The target is a heme-degrading domain-containing protein from Erysipelotrichales.

Target sequence: MEELLQLEKDLSFISFDHEDAYHLGQMLVDKVNTQNLKPLRIRIVLNHDIVFQYLMNGKNGEEWLNRKQKTVEMFEHSSYYIWTCQETNHQYDKYLDDDSMAICGGGFPLIVNDEIIGCCIVSGLQHDQDHQIIVDCLKELKRKKEDL

Starting minibinder: QNILGDNRVEVDYTDEDEPGTLIVTYDAATQTFVDEDGNEYRLSGRFLTLTRESGSSEEPAYLYLTRASRRALLAIAERLERRRR

Folding the sequences together gives this model.
């Protein structure tokens, strides 16, 4: 649990604009293709606007994206952290039968200067792998932005 | 709806968007659900989570349950745990 909170802090940004969101979305698609993963649904939200959404071939519908986005927005942490809290402390029992929510990995807050300004949402793999692909791409994006 | 016997449940799930069904038996001694192939699972939030594979198969680690299936699993486990106490 503490490691996941530290991860949110470590993967925060000084700036994050619409071009960053577009690049993050492309990195996620590229990761699927280069690692031969199953196709994803991808959504990136900034200031309540969907600024990137892509459903790869074979994926339909937005329900999983909506559920994970609502979870991140309501609880203000990665949905994998929320899942870990549920597993450890049963903190979210009343939401387990709420189909508008998703207590599982694949949503991550986009944090700029300690303020959540949006989220990155992924659906299509096992939920811990959905979480991990976001983390891996955010690490890479952060590194690339620091090199500029 | 999905209870098939005294400790046996047919669950409906999705795995990476693929719908499926699985028959599991609650084992009170291990507090796990065991499928017909011998794979062991734990109920984890809205998921049936694989805890031990019975062989070399590549079983999915997380099966997203319908509400009805989750409730059926809870009901069986609670009833059988009360009997053990």
């Amino acid at each position: 649990m503490e490691e996941l909170l530290q991860l949110e802090k470590d993967l925060s940004f000084i700036s994050f604009d619409h071009e960053d969101a577009y690049h993050l979305g492309q990195m996620l698609v590229d990761k699927v293709n280069t690692q031969n993963l199953k196709p994803l649904r991808i959504r990136i939200v900034l200031n309540h606007d969907i600024v990137f959404q892509y459903l790869m071939n074979g994926k339909n519908g937005e329900e999983w994206l909506n559920r994970k986005q609502k979870t991140v927005e309501m609880f203000e942490h990665s949905s994998y952290y929320i899942w870990t809290c549920q597993e450890t402390n049963h903190q979210y029992d009343k939401y387990l039968d709420d189909d508008s929510m998703a207590i599982c990995g694949g949503g991550f807050p986009l944090i700029v200067n300690d303020e959540i300004i949006g989220c990155c949402i992924v659906s299509g793999l096992q939920h811990d792998q959905d979480h991990q692909i976001i983390v891996d791409c955010l690490k890479e994006l952060k590194r690339k932005k620091e090199d500029l | 709806q999905n209870i098939l016997g005294d400790n046996r449940v047919e669950v409906d799930y999705t795995d990476e968007d693929e719908p499926g069904t699985l028959i599991v038996t609650y084992d009170a001694a291990t507090q796990t659900f065991v499928d017909e192939d011998g794979n062991e699972y734990r109920l984890s939030g809205r998921f049936l989570t694989l805890t031990r594979e019975s062989g070399s198969s590549e079983e999915p680690a997380y099966l997203y349950l319908t509400r009805a299936s989750r409730r059926a699993l809870l009901a069986i486990a609670e009833r059988l745990e009360r009997r053990r106490r």

All structures and binding outcomes here are predictions from modelled interfaces, not measurements.

## Round 1: S44R/F47D

Binder S44 hydrogen-bonds to target E87, and F47, on the next strand, rests against target C104 and H127. The S44R/F47D variant's engagement with the target likely fades sharply, and the starting design remains the baseline. No reliable complex emerges. Putting a charge where a nonpolar ring sat is plausibly costly, though the bulky arginine may also interfere.

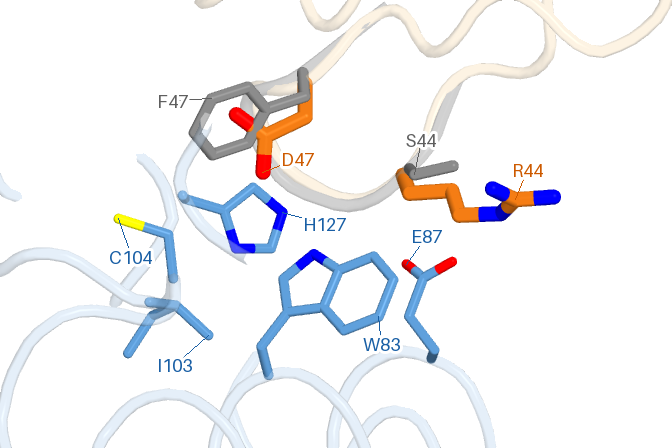
S44R/F47D laid onto the earlier pose near target W83, E87, C104 and H127, with old side chains gray, new ones orange and target residues blue. Each close-up shows one of several predicted models, with close polar atoms joined by dashes; the discussion ignores those that don't recur across predictions.

## Round 2: D17E/Y64I

Binder loop residue D17 forms salt bridges with target R41 and K59, while strand residue Y64 lies against target W64. With D17E/Y64I in place, the binder appears to fall far short of the baseline. The model cannot place it with confidence. Isoleucine may lack the flat face that suits a tryptophan, or the longer acid may fit poorly.

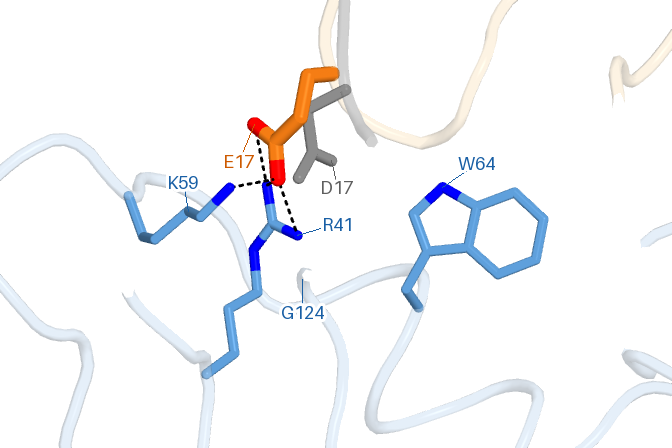
D17E with target R41, K59, W64 and G124.

## Round 3: E16Q/G45R

Binder E16 pairs with target K38 and hydrogen-bonds to Q126; G45, in another loop, grazes target E87 and L96. With E16Q/G45R, affinity will probably drop steeply. The binding mode is again uncertain. Arginine may crowd a spot suited to glycine, but its effect cannot be separated from that of neutralizing E16.

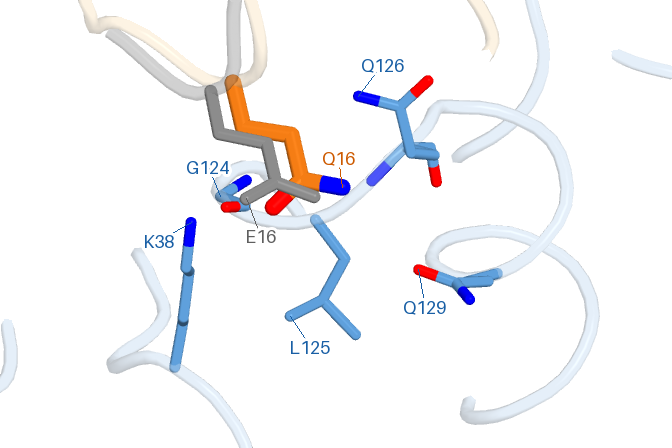
E16Q laid onto the earlier pose beside target K38, G124, L125 and Q126.

## Round 4: T14D/L22M

Binder T14 and L22 sit on the first and second strands, neither in lasting contact with the target. The T14D/L22M variant's engagement likely intensifies, and it becomes the baseline.

D14 forms a salt bridge with target R67, while M22 stays out of the interface. Binder E16 leaves target K38 for K68, W64 and R41. The new charge pair and rearranged loop may explain the gain, although an indirect contribution from M22 is possible.

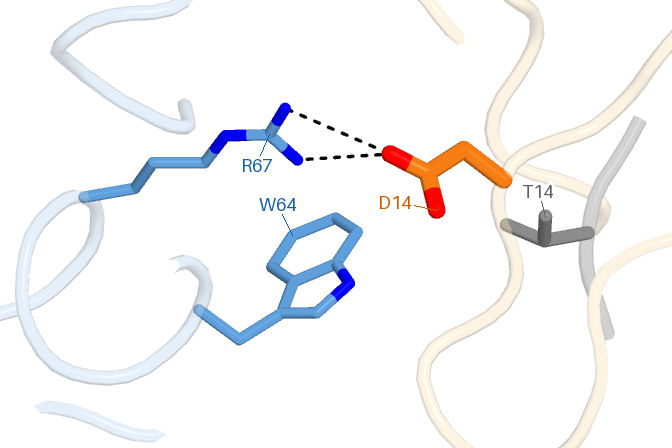
T14D with target W64 and R67.

## Round 5: D15E/D17H

Binder D15 only brushes target W64 and Q126, whereas D17 now pairs with target K38 and K59. With D15E/D17H in place, the binder appears to underperform the baseline.

E15 remains peripheral. H17 touches K38 and hydrogen-bonds to the target's G124 backbone, but the salt bridges disappear, as does binder E16's bond to G124. A largely neutral histidine probably complements the lysines less well than aspartate.

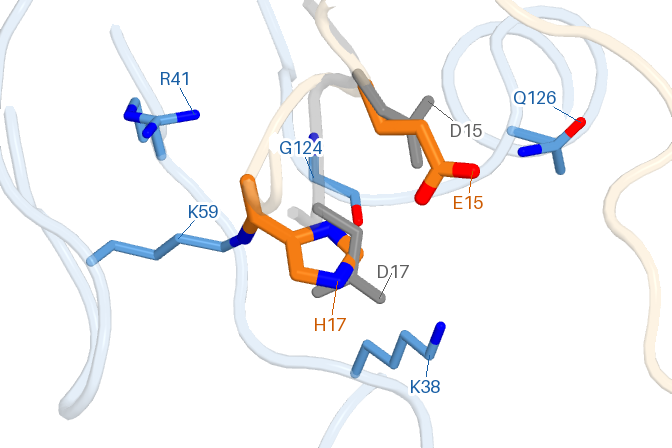
D15E/D17H with target K38, R41, K59, G124 and Q126.

## Round 6: Y64F/R70K

Binder Y64 contacts target W64 and A102. On the binder's helix, R70 leans on target L96 and pairs with D97. Given Y64F/R70K, affinity will probably decrease greatly.

F64 keeps target W64 but trades A102 for target R67, which loses its salt bridge to binder D14. K70 scarcely reaches D97. Both substitutions are conservative, so the tyrosine hydroxyl, the arginine's reach or both may matter.

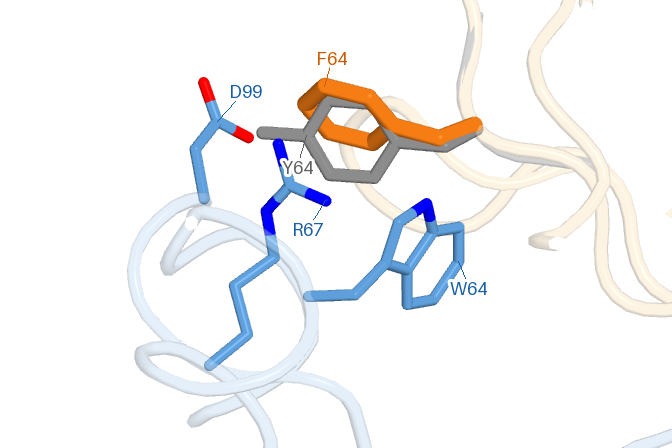
Y64F with target W64, R67 and D99, the old binder laid onto the new pose.

## Round 7: Y62E/Y64N

Binder Y62 lies against target W83, Q126 and H127, with a backbone hydrogen bond to Q126. Its strand neighbor Y64 covers target W64 and A102. The Y62E/Y64N variant's engagement likely weakens a great deal.

E62 makes only a hydrogen bond to H127, and N64 retains only target W64. Binder A61 also loses its backbone bond to Q126. Smaller polar side chains probably cannot cover this aromatic patch as the tyrosines do.

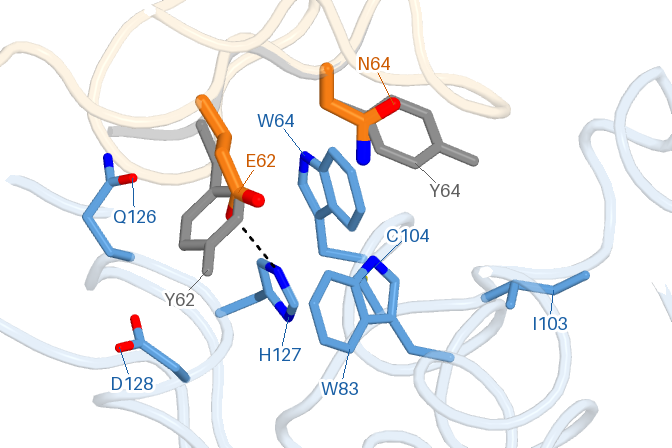
Y62E/Y64N with target W64, W83, C104, Q126 and H127.

## Round 8: E16G/A61P

Binder E16 pairs with target K68 and bonds to R41, S123 and G124, but also sits near the like-charged D130. Binder A61, in a loop, makes a backbone hydrogen bond to target Q126. With E16G/A61P in place, the binder is predicted to outbind the baseline, and it takes over that role.

G16 bonds backbone to backbone with G124, and P61 nestles against Q126. Binder D15 and D17 gain backbone bonds to target Q126 and K59, respectively, while D14 swaps target R67 for a hydrogen bond to W64. Glycine may relieve repulsion and let the loop settle closer, and proline may stiffen its own loop; neither is tested alone.

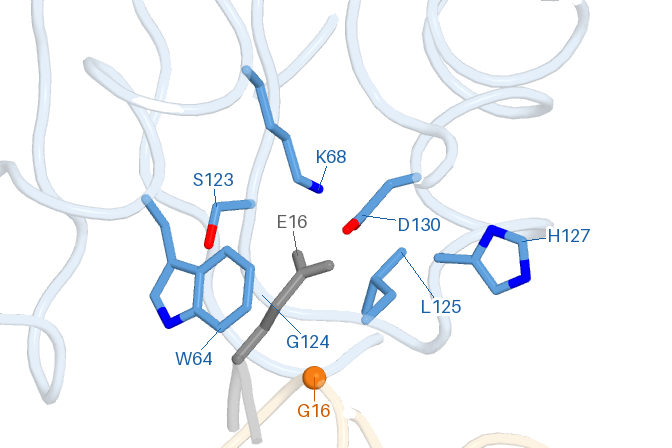
E16G with target W64, K68, S123, G124 and D130.

## Round 9: D17N/R70N

Binder D17 forms salt bridges with target K38 and K59, and R70 contacts target L96 and D97. After D17N/R70N, affinity will probably decrease.

N17 still hydrogen-bonds to K59, but N70 disengages and binder G16 loses target G124. Neutral amides cannot form salt bridges, which may account for the decline at either site.

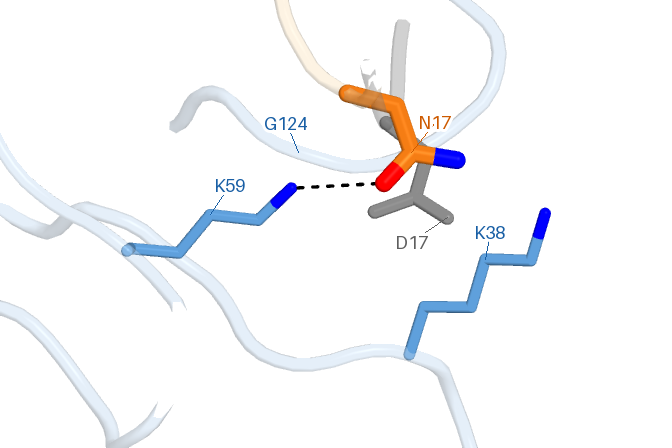
D17N with target K38, K59 and G124.

## Round 10: F47L/Y64W

Binder F47 sits against target W83, C104 and H127, and Y64 against target W64, A102 and C104. The F47L/Y64W variant's engagement likely falls off sharply.

L47 keeps only H127. The new tryptophan retains the tyrosine's partners, yet the binder repositions and its D15 and G16 lose their backbone bonds. Leucine may underfill its site, while the larger ring may displace the binder.

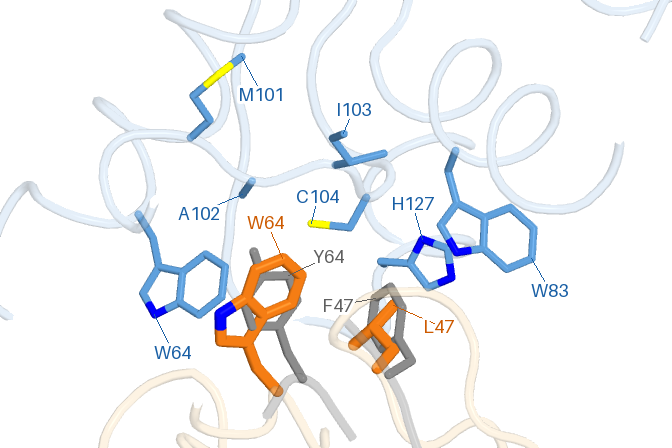
F47L/Y64W with target W64, W83, A102, C104 and H127.

## Round 11: D14M/F47Q

Binder D14 touches and hydrogen-bonds to target W64; F47 occupies the patch formed by target W83, C104 and H127. With D14M/F47Q in place, the binder appears to trail the baseline by a wide margin.

M14 touches W64 without the hydrogen bond, and Q47 merely skims the patch. The backbone bonds of binder D15 and G16 go too. A flexible, polar glutamine is probably a poor stand-in for the phenyl ring, though M14 may share the cost.

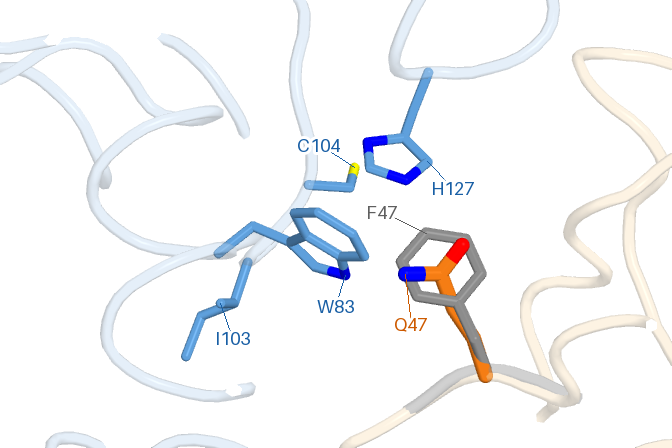
F47Q with target W83, I103, C104 and H127.

## Round 12: E10A/P60R

Binder E10, on the first strand, has no persistent target partner, and loop residue P60 only grazes target Q126. With E10A/P60R, affinity will probably stay put, so the baseline is kept. A10 and R60 are as uninvolved as the residues they replace, which suggests that both positions have some latitude.

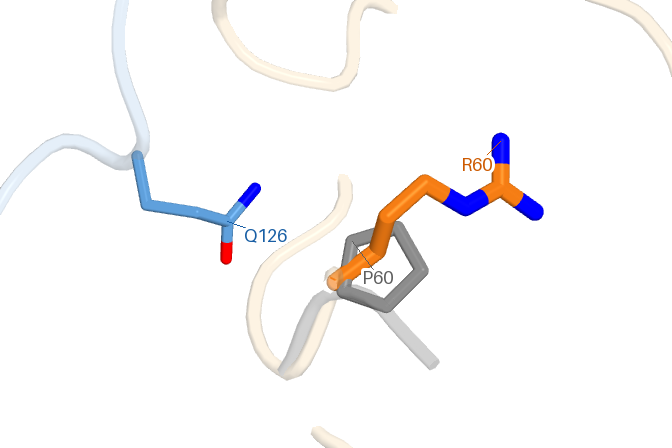
P60R with target Q126.

## Round 13: D14E/G16D

Binder D14 hydrogen-bonds to target W64, and G16 to the backbone of target G124. The D14E/G16D variant's engagement likely fades markedly.

E14 pairs with target R67, and D16 with target R41 and K59. However, binder D15 loses its backbone bond to Q126, G124 is released, and binder D17 leaves K38. The new salt bridges apparently cannot compensate for disturbing the loop's close fit.

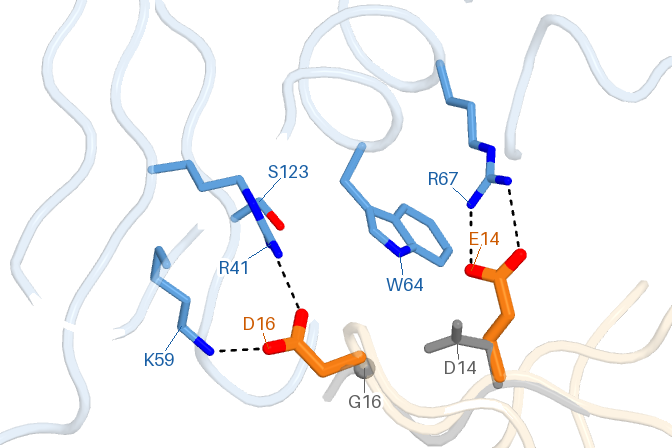
D14E/G16D with target R41, K59, W64 and R67, the old binder laid onto the new pose.

## Round 14: D15Q/P60E

Binder D15 makes a backbone hydrogen bond to target Q126, which P60 touches lightly. With D15Q/P60E in place, the binder is predicted to bind less well than the baseline.

Q15 loses that bond, and binder G16 loses target G124. E60 contacts Q126 and pairs with target K38, while binder D17's salt bridge to that lysine disappears. The new acid may compete for K38, or glutamine may unsettle the loop.

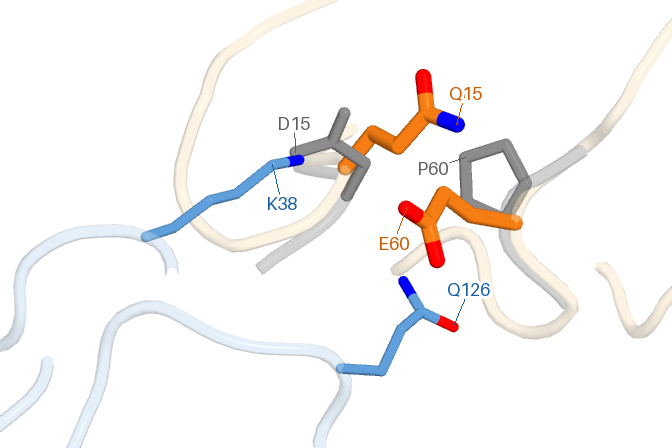
D15Q/P60E with target K38 and Q126.

## Round 15: R46M/R67A

Binder R46, in a loop, touches target L96 and bonds to its backbone; helical R67 does the same with target D97. Both pair with target D99. In the event of R46M/R67A, affinity will probably hold steady, and the baseline is unchanged.

M46 still rests on L96, while A67 touches D97 and bonds to D99 through its backbone. Binder R70 loses its salt bridge and Y62 loses target W83 and D128, but Y64 gains a hydrogen bond to the target's I103 backbone. The lost charge pairs may be worth little because they are exposed to water, or the new bonds may offset them.

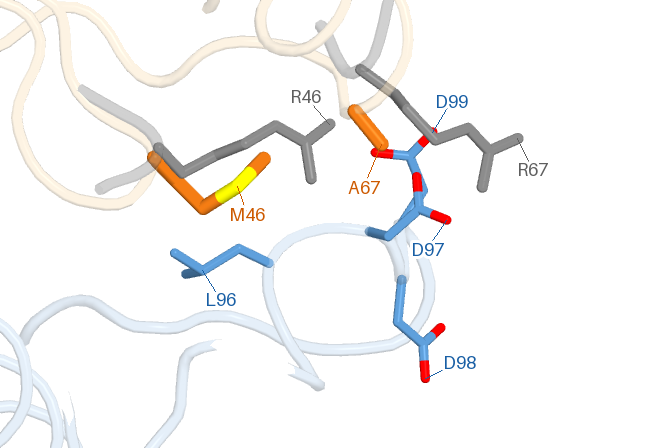
R46M/R67A with target L96, D97, D98 and D99.

## Round 16: R46K/F47L

Binder R46 engages target L96 and D99, and the adjacent F47 meets target W83, C104 and H127. The R46K/F47L variant's engagement likely drops substantially. No dependable docking arrangement is found. Since position 46 accepts methionine in round 15, losing the ring at 47 is the likelier cause.

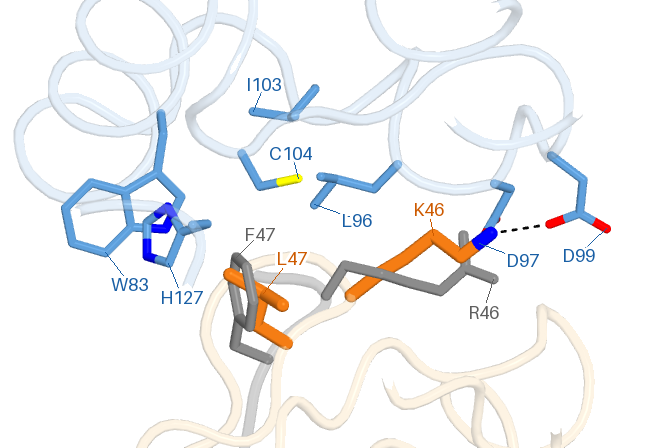
R46K/F47L with target W83, L96, D99, C104 and H127.

## Round 17: Y62L/Y64L

Binder Y62 contacts target W83, Q126, H127 and D128, while Y64 contacts target W64, A102 and C104. With Y62L/Y64L in place, the binder appears to rank far below the baseline. Its placement is too uncertain to read contacts from. Alongside round 7, this suggests that hydrophobicity alone is insufficient and that tyrosine's shape matters at one or both positions.

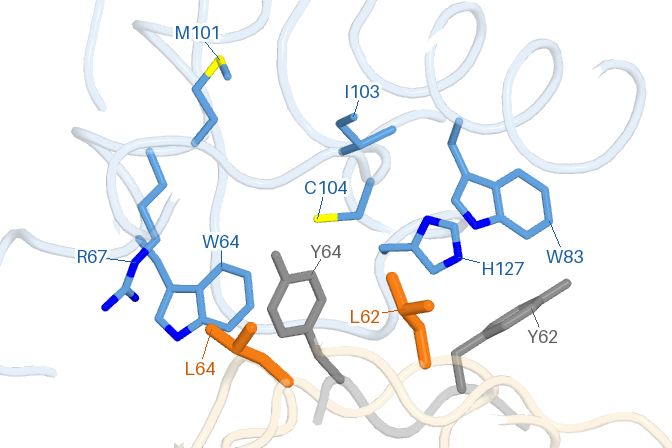
Y62L/Y64L with target W64, W83, C104 and H127.

## Round 18: D17E/Y62L

Binder D17 pairs with target K38 and K59, and Y62 spans target W83 and Q126 through D128. Following D17E/Y62L, affinity will probably fall considerably.

E17 keeps only K59 and L62 only H127, and the backbone bonds from binder D15 and G16 to target Q126 and G124 vanish. Leucine likely covers too little surface, and glutamate may be too long to sit between the lysines.

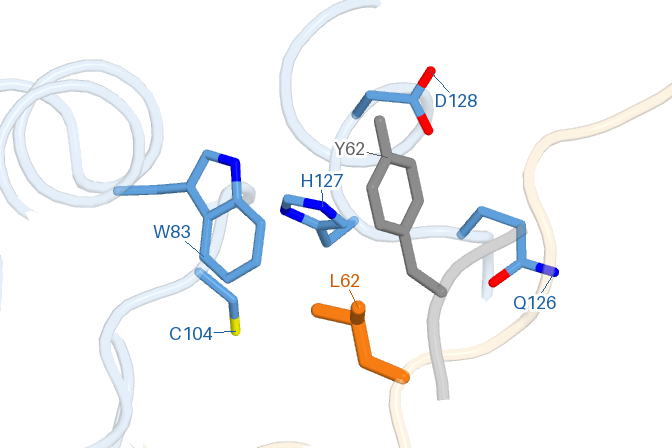
Y62L with target W83, C104, Q126, H127 and D128.

## Round 19: D14P/R42N

Binder D14 hydrogen-bonds to target W64, and strand residue R42 forms a salt bridge with target E87. The D14P/R42N variant's engagement likely diminishes.

P14 still touches W64 and gains a backbone bond to target R41, but N42 makes no lasting contact. Binder D15 and G16 again lose their backbone bonds. Proline may distort the entry to the loop, and asparagine is probably too short to reach E87.

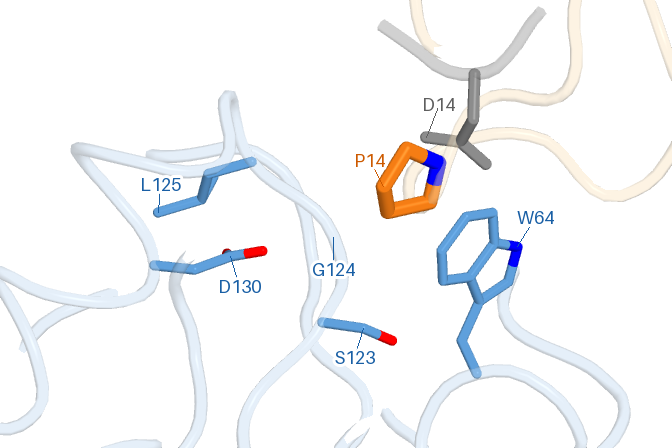
D14P with target W64, S123, G124 and D130, the old binder laid onto the new pose.

## The resulting design

The best design overall is the round 8 baseline, carrying T14D/E16G/L22M/A61P. It is predicted to bind far better than the start, with a confidently modelled interface.

Final sequence: QNILGDNRVEVDYDDGDEPGTMIVTYDAATQTFVDEDGNEYRLSGRFLTLTRESGSSEEPPYLYLTRASRRALLAIAERLERRRR

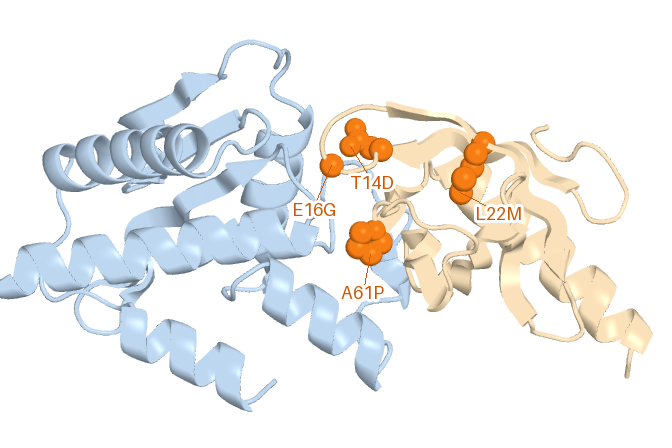
The whole final complex, with the target pale blue, the binder pale orange and side chains that differ from the start as orange spheres.

## What the target wants

The predictions favor an aromatic core of binder F47, Y62 and Y64 over target W64, W83, C104 and H127. Every variant that alters one of these rings fares far worse, although each carries a second substitution.

They also favor a compact, acidic segment at binder positions 14 to 17: D14 at target W64, the D15 and G16 backbones against target Q126 and G124, and D17 at target K38 and K59. Proline at binder position 61 fits beside Q126.

Around the edge, binder R42 and S44 meet target E87, and R70 and R71 meet target D97, though their individual worth is unresolved. Binder positions 10, 46, 60 and 67 tolerate the pairs tried in rounds 12 and 15. The predictions argue against replacing the rings, lengthening or neutralizing the loop's aspartates, and adding salt bridges at the expense of its backbone hydrogen bonds.